Substitutions in a minibinder against RNA polymerase subunit sigma-24

A lone phenylalanine is the only aromatic residue at a largely helical site on the target, RNA polymerase subunit sigma-24 from unclassified Elusimicrobiota. The binder is a 67-residue minibinder. Every structure here is computed, and every effect reflects a model's rating of the predicted interface rather than a measurement.

Target sequence: MDFAELYDRYFDKVYNYVRYHVRLAAEADDVTGRIFEAALRGYETYDQARGPAQGWLFGIARNAVADWARGRNRRGEVSLDDAPEPADRDPRPPDALERKEERARLLDAIAGLDERSRDIIALKFSSGMNNREIAGLTGLGESNVGIIIFRAVKRMQADLEGGKI

Starting binder sequence: MLTAKELLEILEDVIDDFIEFADEFDEFKNSKPKSDEEKKLIKEIEKAAAKLAKILKENHNKIEKLL

The two are predicted to dock like this:
Amino acid sequence: MDFAELYDRYFDKVYNYVRYHVRLAAEADDVTGRIFEAALRGYETYDQARGPAQGWLFGIARNAVADWARGRNRRGEVSLDDAPEPADRDPRPPDALERKEERARLLDAIAGLDERSRDIIALKFSSGMNNREIAGLTGLGESNVGIIIFRAVKRMQADLEGGKI
Amino acid sequence: MLTAKELLEILEDVIDDFIEFADEFDEFKNSKPKSDEEKKLIKEIEKAAAKLAKILKENHNKIEKLL
Repeated sequence: MDFAELYDRYFDKVYNYVRYHVRLAAEADDVTGRIFEAALRGYETYDQARGPAQGWLFGIARNAVADWARGRNRRGEVSLDDAPEPADRDPRPPDALERKEERARLLDAIAGLDERSRDIIALKFSSGMNNREIAGLTGLGESNVGIIIFRAVKRMQADLEGGKI
Repeated sequence: MLTAKELLEILEDVIDDFIEFADEFDEFKNSKPKSDEEKKLIKEIEKAAAKLAKILKENHNKIEKLL
């Protein structure tokens, strides 16, 4: 697989991963760009025999988001309440408005999770990695990953079911 | 008297304590080199933790259905 194929296959997944962490669309675009810039620089030395490209790429993504979060803490952060609504970048058929609204509700529920739970949820739902792959990437035990996802999903379900009032 | 809602809240506290244990255990596993005996114990604890996680999730689902 060449880098252009990697980019086409994983751009949406990486962007979604970043959006679970980065609320402002402009910042998410910048972080996503840094991820693929770093991936391009490392692609020639990436050893596909050592592991799948997805795990390698999401390792880079996790580092970039962590770097962004450290920089945000140093500068202070603009709350989402003060930010403009994220633009929908993907022109879609007539049901695109419903999906935009559903995505916004999902992002709000994810924002209610602690940082670690958010990262694990973001990996699970953006990349489709199984719990073992997430465990290997995060350094957590597989059972720990599984129970964290379970607990986080239950909290999100409660938020989405009760949060409208 | 214990309601189903109160029982669920207690179980959720147990799940949070299990996650804290699992975090401490992951830190132990990833710290400095392990002896052969420690590696063996780690495997046994991992197996027990997987069983416990399954039981906690199953019981949470069962109690939740009472609400």

Each variant is made from, and compared with, the parent sequence, meaning the best design so far. Substitutions always refer to the binder.

What happens when F18V and I19R in helix 1 are combined with A50L in helix 2? Predicted affinity is lower. Neither the starting design nor this variant can be placed reliably on the target, so no contacts explain the difference.

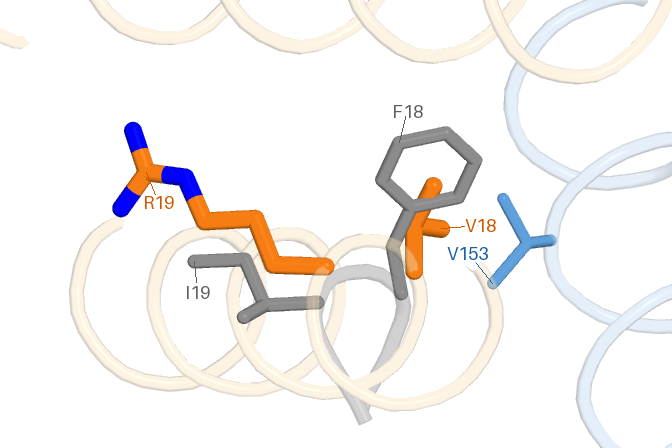
I19R and F18V near target V153, with the old binder laid onto the new pose, old side chains in gray, new ones in orange and target residues in blue. Throughout, dashed lines are the polar contacts of just the one model drawn; the text counts only contacts that most of the models share.

What do A48E, A49F and K57M, all in helix 2, do together? They are predicted to strengthen binding greatly, and this variant becomes the parent sequence. The binder now has a defined pose, in which M57 rests against target I147 and F150, F49 grazes target S143, and E48 makes no lasting contact. Methionine plausibly suits that hydrophobic surface better than charged lysine, although no substitution is isolated here.

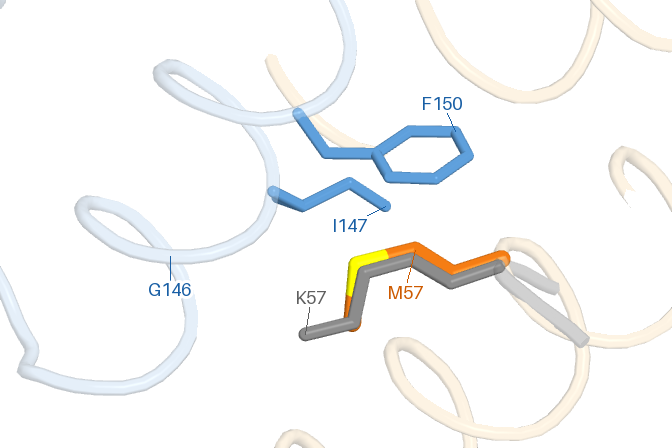
K57M beside target G146, I147 and F150.

How does M57Y fare on its own? The variant is predicted to bind far more weakly. The methionine that lay against target I147 and F150 is gone, and the pose becomes uncertain. A rigid, bulky ring may be unable to settle where a flexible chain fits.

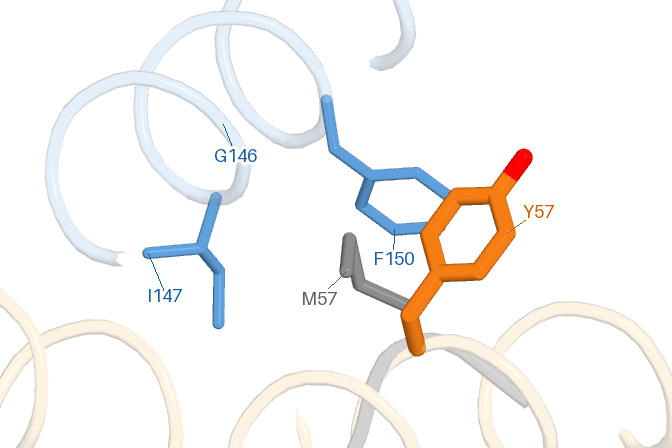
M57Y laid onto the earlier design's pose, with target G146, I147 and F150.

What follows from K5M and D23L in helix 1, together with M57H? Predicted affinity is much lower, and no dependable pose emerges. In the parent sequence, K5 has no steady partner, but D23 forms a salt bridge with target R116 and a hydrogen bond to target N144. Losing those bonds, the packing of M57, or both could be responsible.

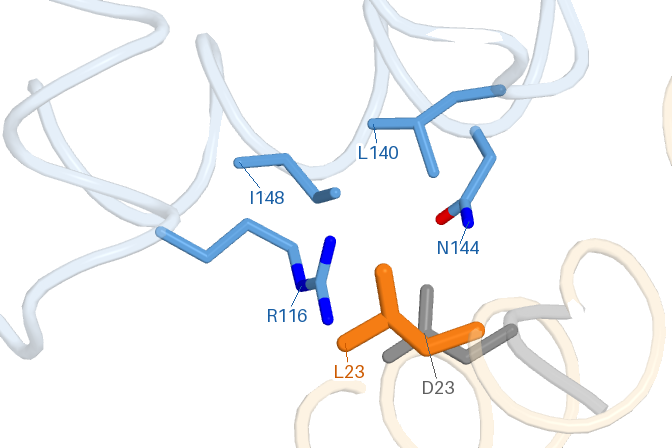
D23L with target R116, L140, N144 and I148.

What does adding a hydroxyl through F18Y do in helix 1? It is predicted to weaken binding sharply. Binder F18 sits against target I147, whereas the tyrosine variant has no reliable placement. The hydroxyl may lack room or a hydrogen-bond partner in these nonpolar surroundings.

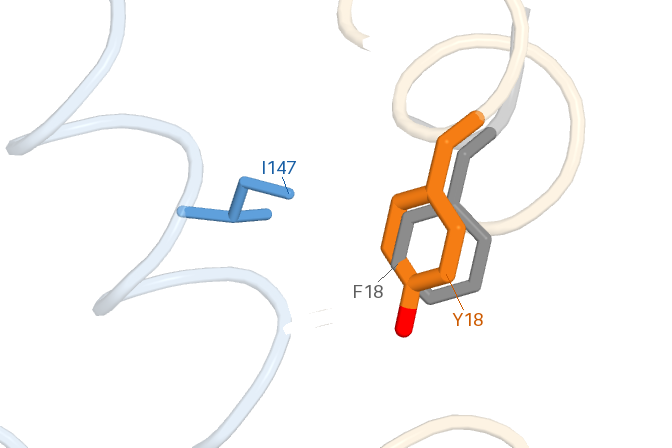
F18Y next to target I147.

How does the design respond to A22E, a turn further along helix 1? Predicted affinity is about the same, and the parent sequence keeps alanine. Both side chains touch target N144, and glutamate adds hydrogen bonds to target S143 and the N144 backbone. The cost of drawing a carboxylate out of water may offset those bonds.

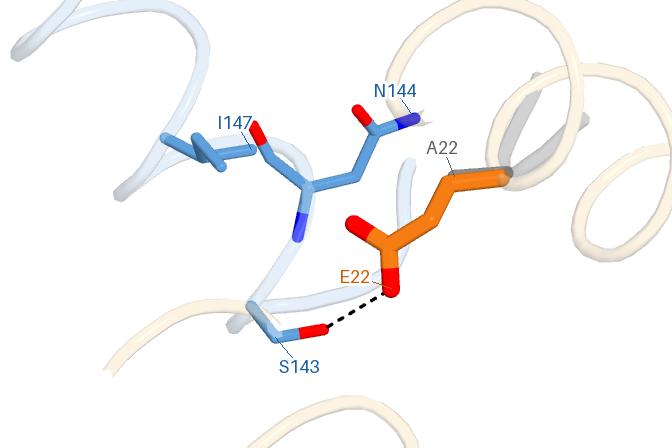
A22E with target S143, N144 and I147.

What comes of joining D23Q with A53I and L56E in helix 2? This variant is predicted to bind much more weakly, and its position on the target is unclear. Binder A53 and L56 both lie against target I147, so extra bulk at one and a charge at the other could disturb the packing. The salt bridge from D23 is also removed, and these effects cannot be separated.

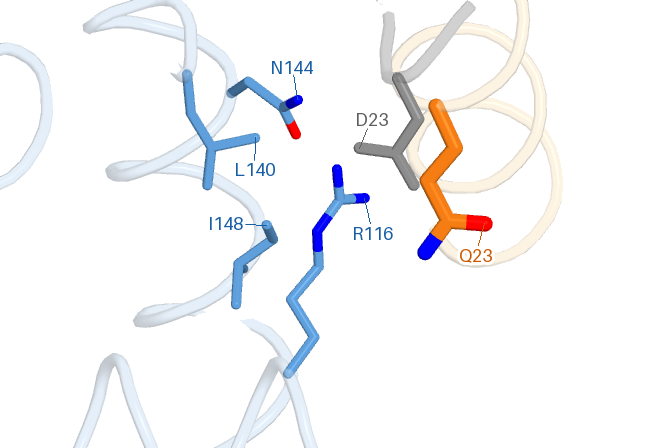
D23Q near target R116, L140, N144 and I148.

What is the effect of E12D in helix 1 with M57K and N61E in helix 2? Predicted affinity is far lower, with no trustworthy pose. In the parent sequence, E12 leans on target R151, while N61 touches target F150 and hydrogen-bonds to target K154. Returning lysine to the hydrophobic contact at position 57 is a plausible cause, but the other substitutions may contribute.

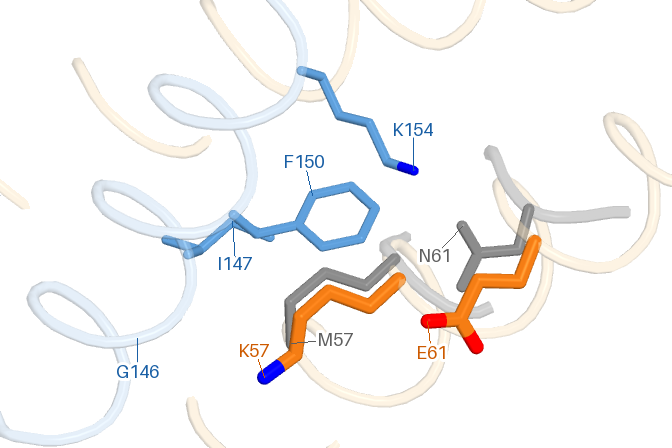
M57K and N61E with target G146, I147, F150 and K154.

What difference does the large ring of E12W make? Predicted affinity is essentially unchanged, and the substitution is not kept. Tryptophan retains the contact with target R151 and also reaches target K154, but binder I15 loses its own contact with R151. The gain and loss may cancel.

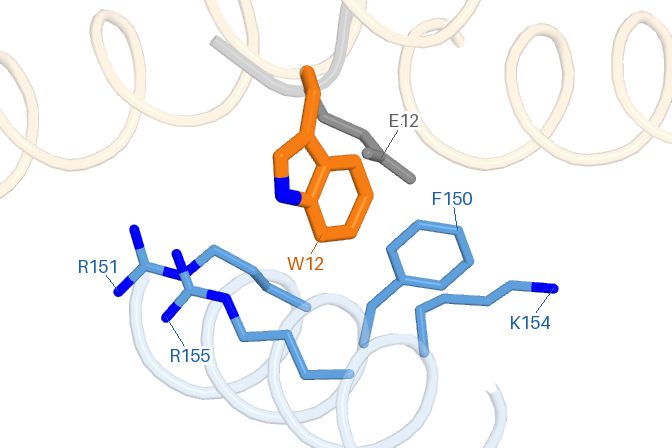
E12W alongside target F150, R151, K154 and R155.

How do D26H in helix 1 and F49Q and M57Q in helix 2 turn out? Together they are predicted to weaken binding greatly, leaving the pose unresolved. Binder D26 nestles against target L140 and hydrogen-bonds to target N144 and the backbone of G141. Histidine may not reproduce that arrangement, and the glutamines make two hydrophobic positions polar, so several causes are possible.

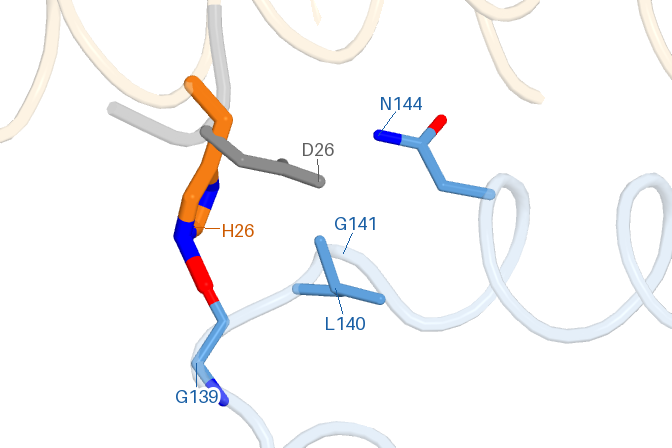
D26H with target G139, L140, G141 and N144.

What does D23T do alone? The variant is predicted to bind far more tightly and becomes the parent sequence. Threonine keeps the hydrogen bond to target N144 but gives up the salt bridge with target R116, so the contacts alone do not explain the gain. A small, neutral side chain may supply that hydrogen bond at a lower cost of burial than aspartate.

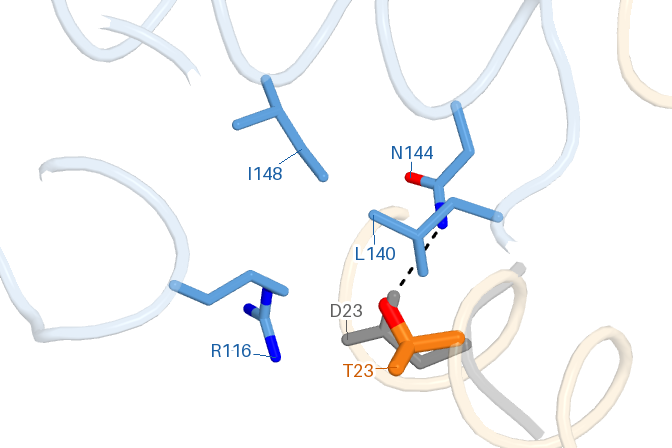
D23T beside target R116, L140, N144 and I148.

How does F18M compare with this parent sequence? Its predicted affinity is lower. Methionine touches target I147 as phenylalanine does, but binder L56 loses its contact with that residue. Taken with F18Y, this suggests that the position favors the particular shape of an unmodified phenyl ring.

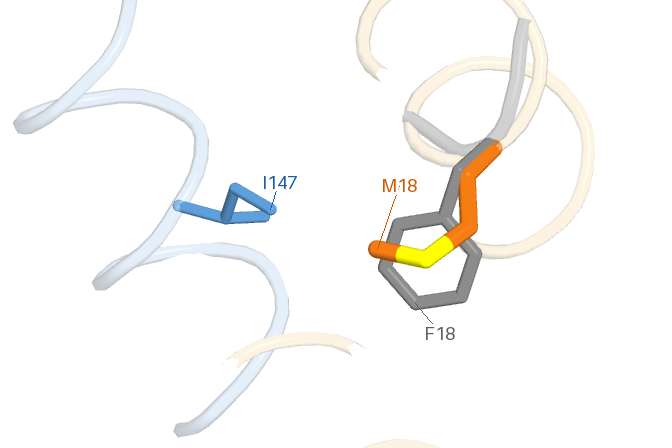
F18M near target I147.

What happens with T23L? Predicted affinity is much lower. Leucine lies against target R116 and L140 but cannot make threonine's hydrogen bond to target N144. Since aspartate also trails threonine, the position seems to prefer a side chain that is small, polar and uncharged.

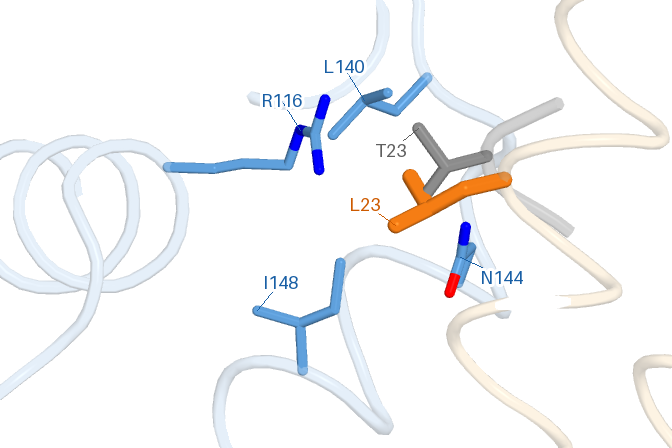
T23L with target R116, L140, N144 and I148.

Where do I19L and K29S in helix 1, plus E64D in helix 2, leave the design? It is predicted to bind far more weakly and cannot be placed with confidence. In the parent sequence, I19 fits against target I147, I148 and R151, K29 only brushes target G139 and G141, and E64 forms a salt bridge with target K154. Altered branching at position 19 or a shorter reach at 64 could each matter.

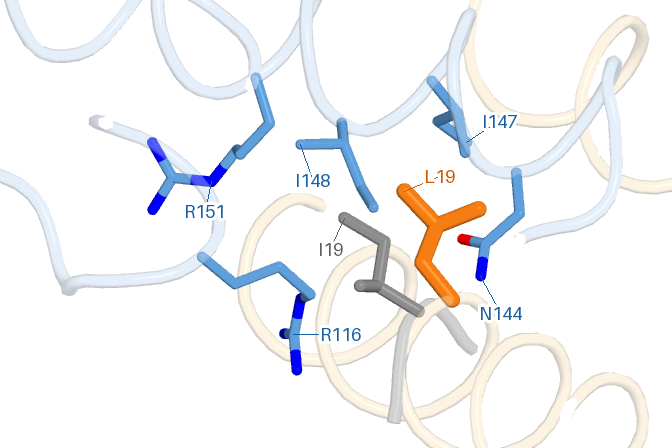
I19L laid onto the earlier design's pose, with target I147, I148 and R151 among the residues drawn.

What results from I19Y, E20Y and D26L, all in helix 1? The combination is predicted to weaken binding severely, and no clear pose remains. It removes the salt bridge between binder E20 and target R116, along with the hydrogen-bonding group of D26. Tyrosine may also crowd the space that I19 fills, but no single cause is established.

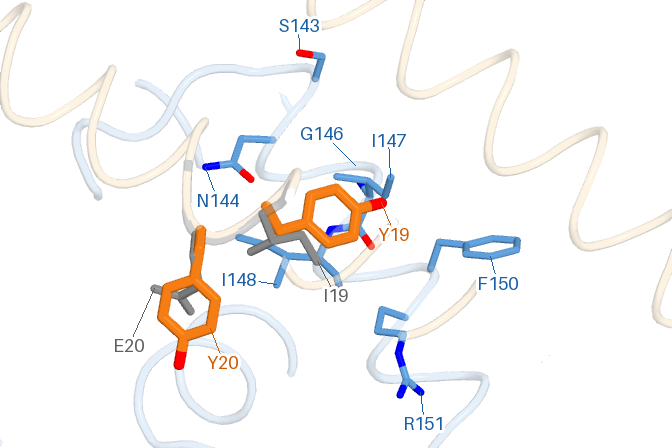
I19Y and E20Y laid onto the earlier design's pose, with target residues including R116, I147, I148 and R151.

What about I19H and E20Q with H60V in helix 2? Predicted affinity is far lower, and the binder's placement is uncertain. Position 19 becomes polar, position 20 loses the charge that pairs with target R116, and position 60 loses the ring that rests on target F150 and K154. Any of these might account for the drop.

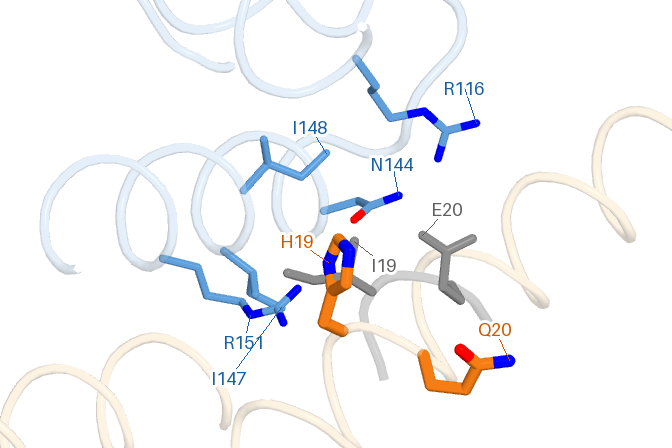
I19H and E20Q with target R116, N144, I147, I148 and R151.

What does E12D do by itself? Predicted affinity stays about level, and the parent sequence keeps glutamate. The shorter aspartate still touches target R151. This suggests that M57K, N61E or both drive the loss in the earlier variant containing E12D, although the parent sequence there is different.

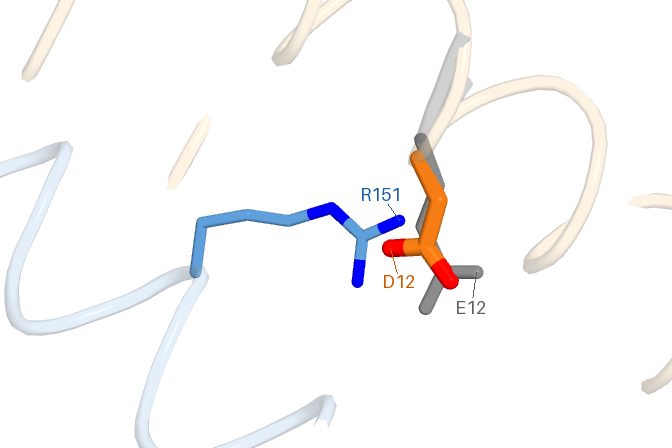
E12D beside target R151.

The best design overall carries A48E, A49F, K57M and D23T, and is predicted to bind far more tightly than the starting design.

Final binder sequence: MLTAKELLEILEDVIDDFIEFATEFDEFKNSKPKSDEEKKLIKEIEKEFAKLAKILMENHNKIEKLL

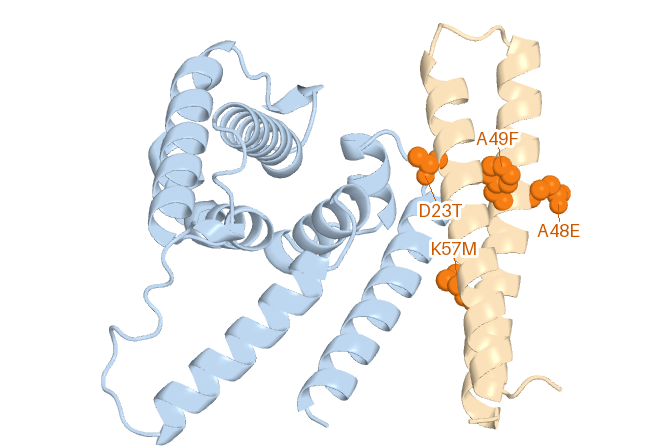
The whole final complex, with the target in pale blue, the binder in pale orange and side chains that differ from the start as orange spheres.

The predictions favor a binder whose two helices surround target I147 with nonpolar side chains: I15, F18, I19, A53, L56 and M57. Binder M57, H60 and N61 cover the neighboring target F150. Single substitutions support phenylalanine over tyrosine or methionine at position 18, and methionine over tyrosine at 57. The case for the others rests on modelled contacts and, for most, on combined substitutions.

Around this core, the predictions favor a small, neutral hydrogen-bonding side chain, threonine, at position 23 facing target N144. In the modelled interface, binder D26 and N30 bond to the backbone of the target's loop, and acidic side chains meet basic ones: binder D16 with target R151 and R155, E20 with target R116, and E64 with target K154. Positions 12 and 22 tolerate the substitutions tried, but their added contacts bring no predicted gain. The predictions argue against leucine or aspartate at position 23 and, more tentatively, against adding charge or bulk to the hydrophobic core or removing the acidic side chains at 20 and 26.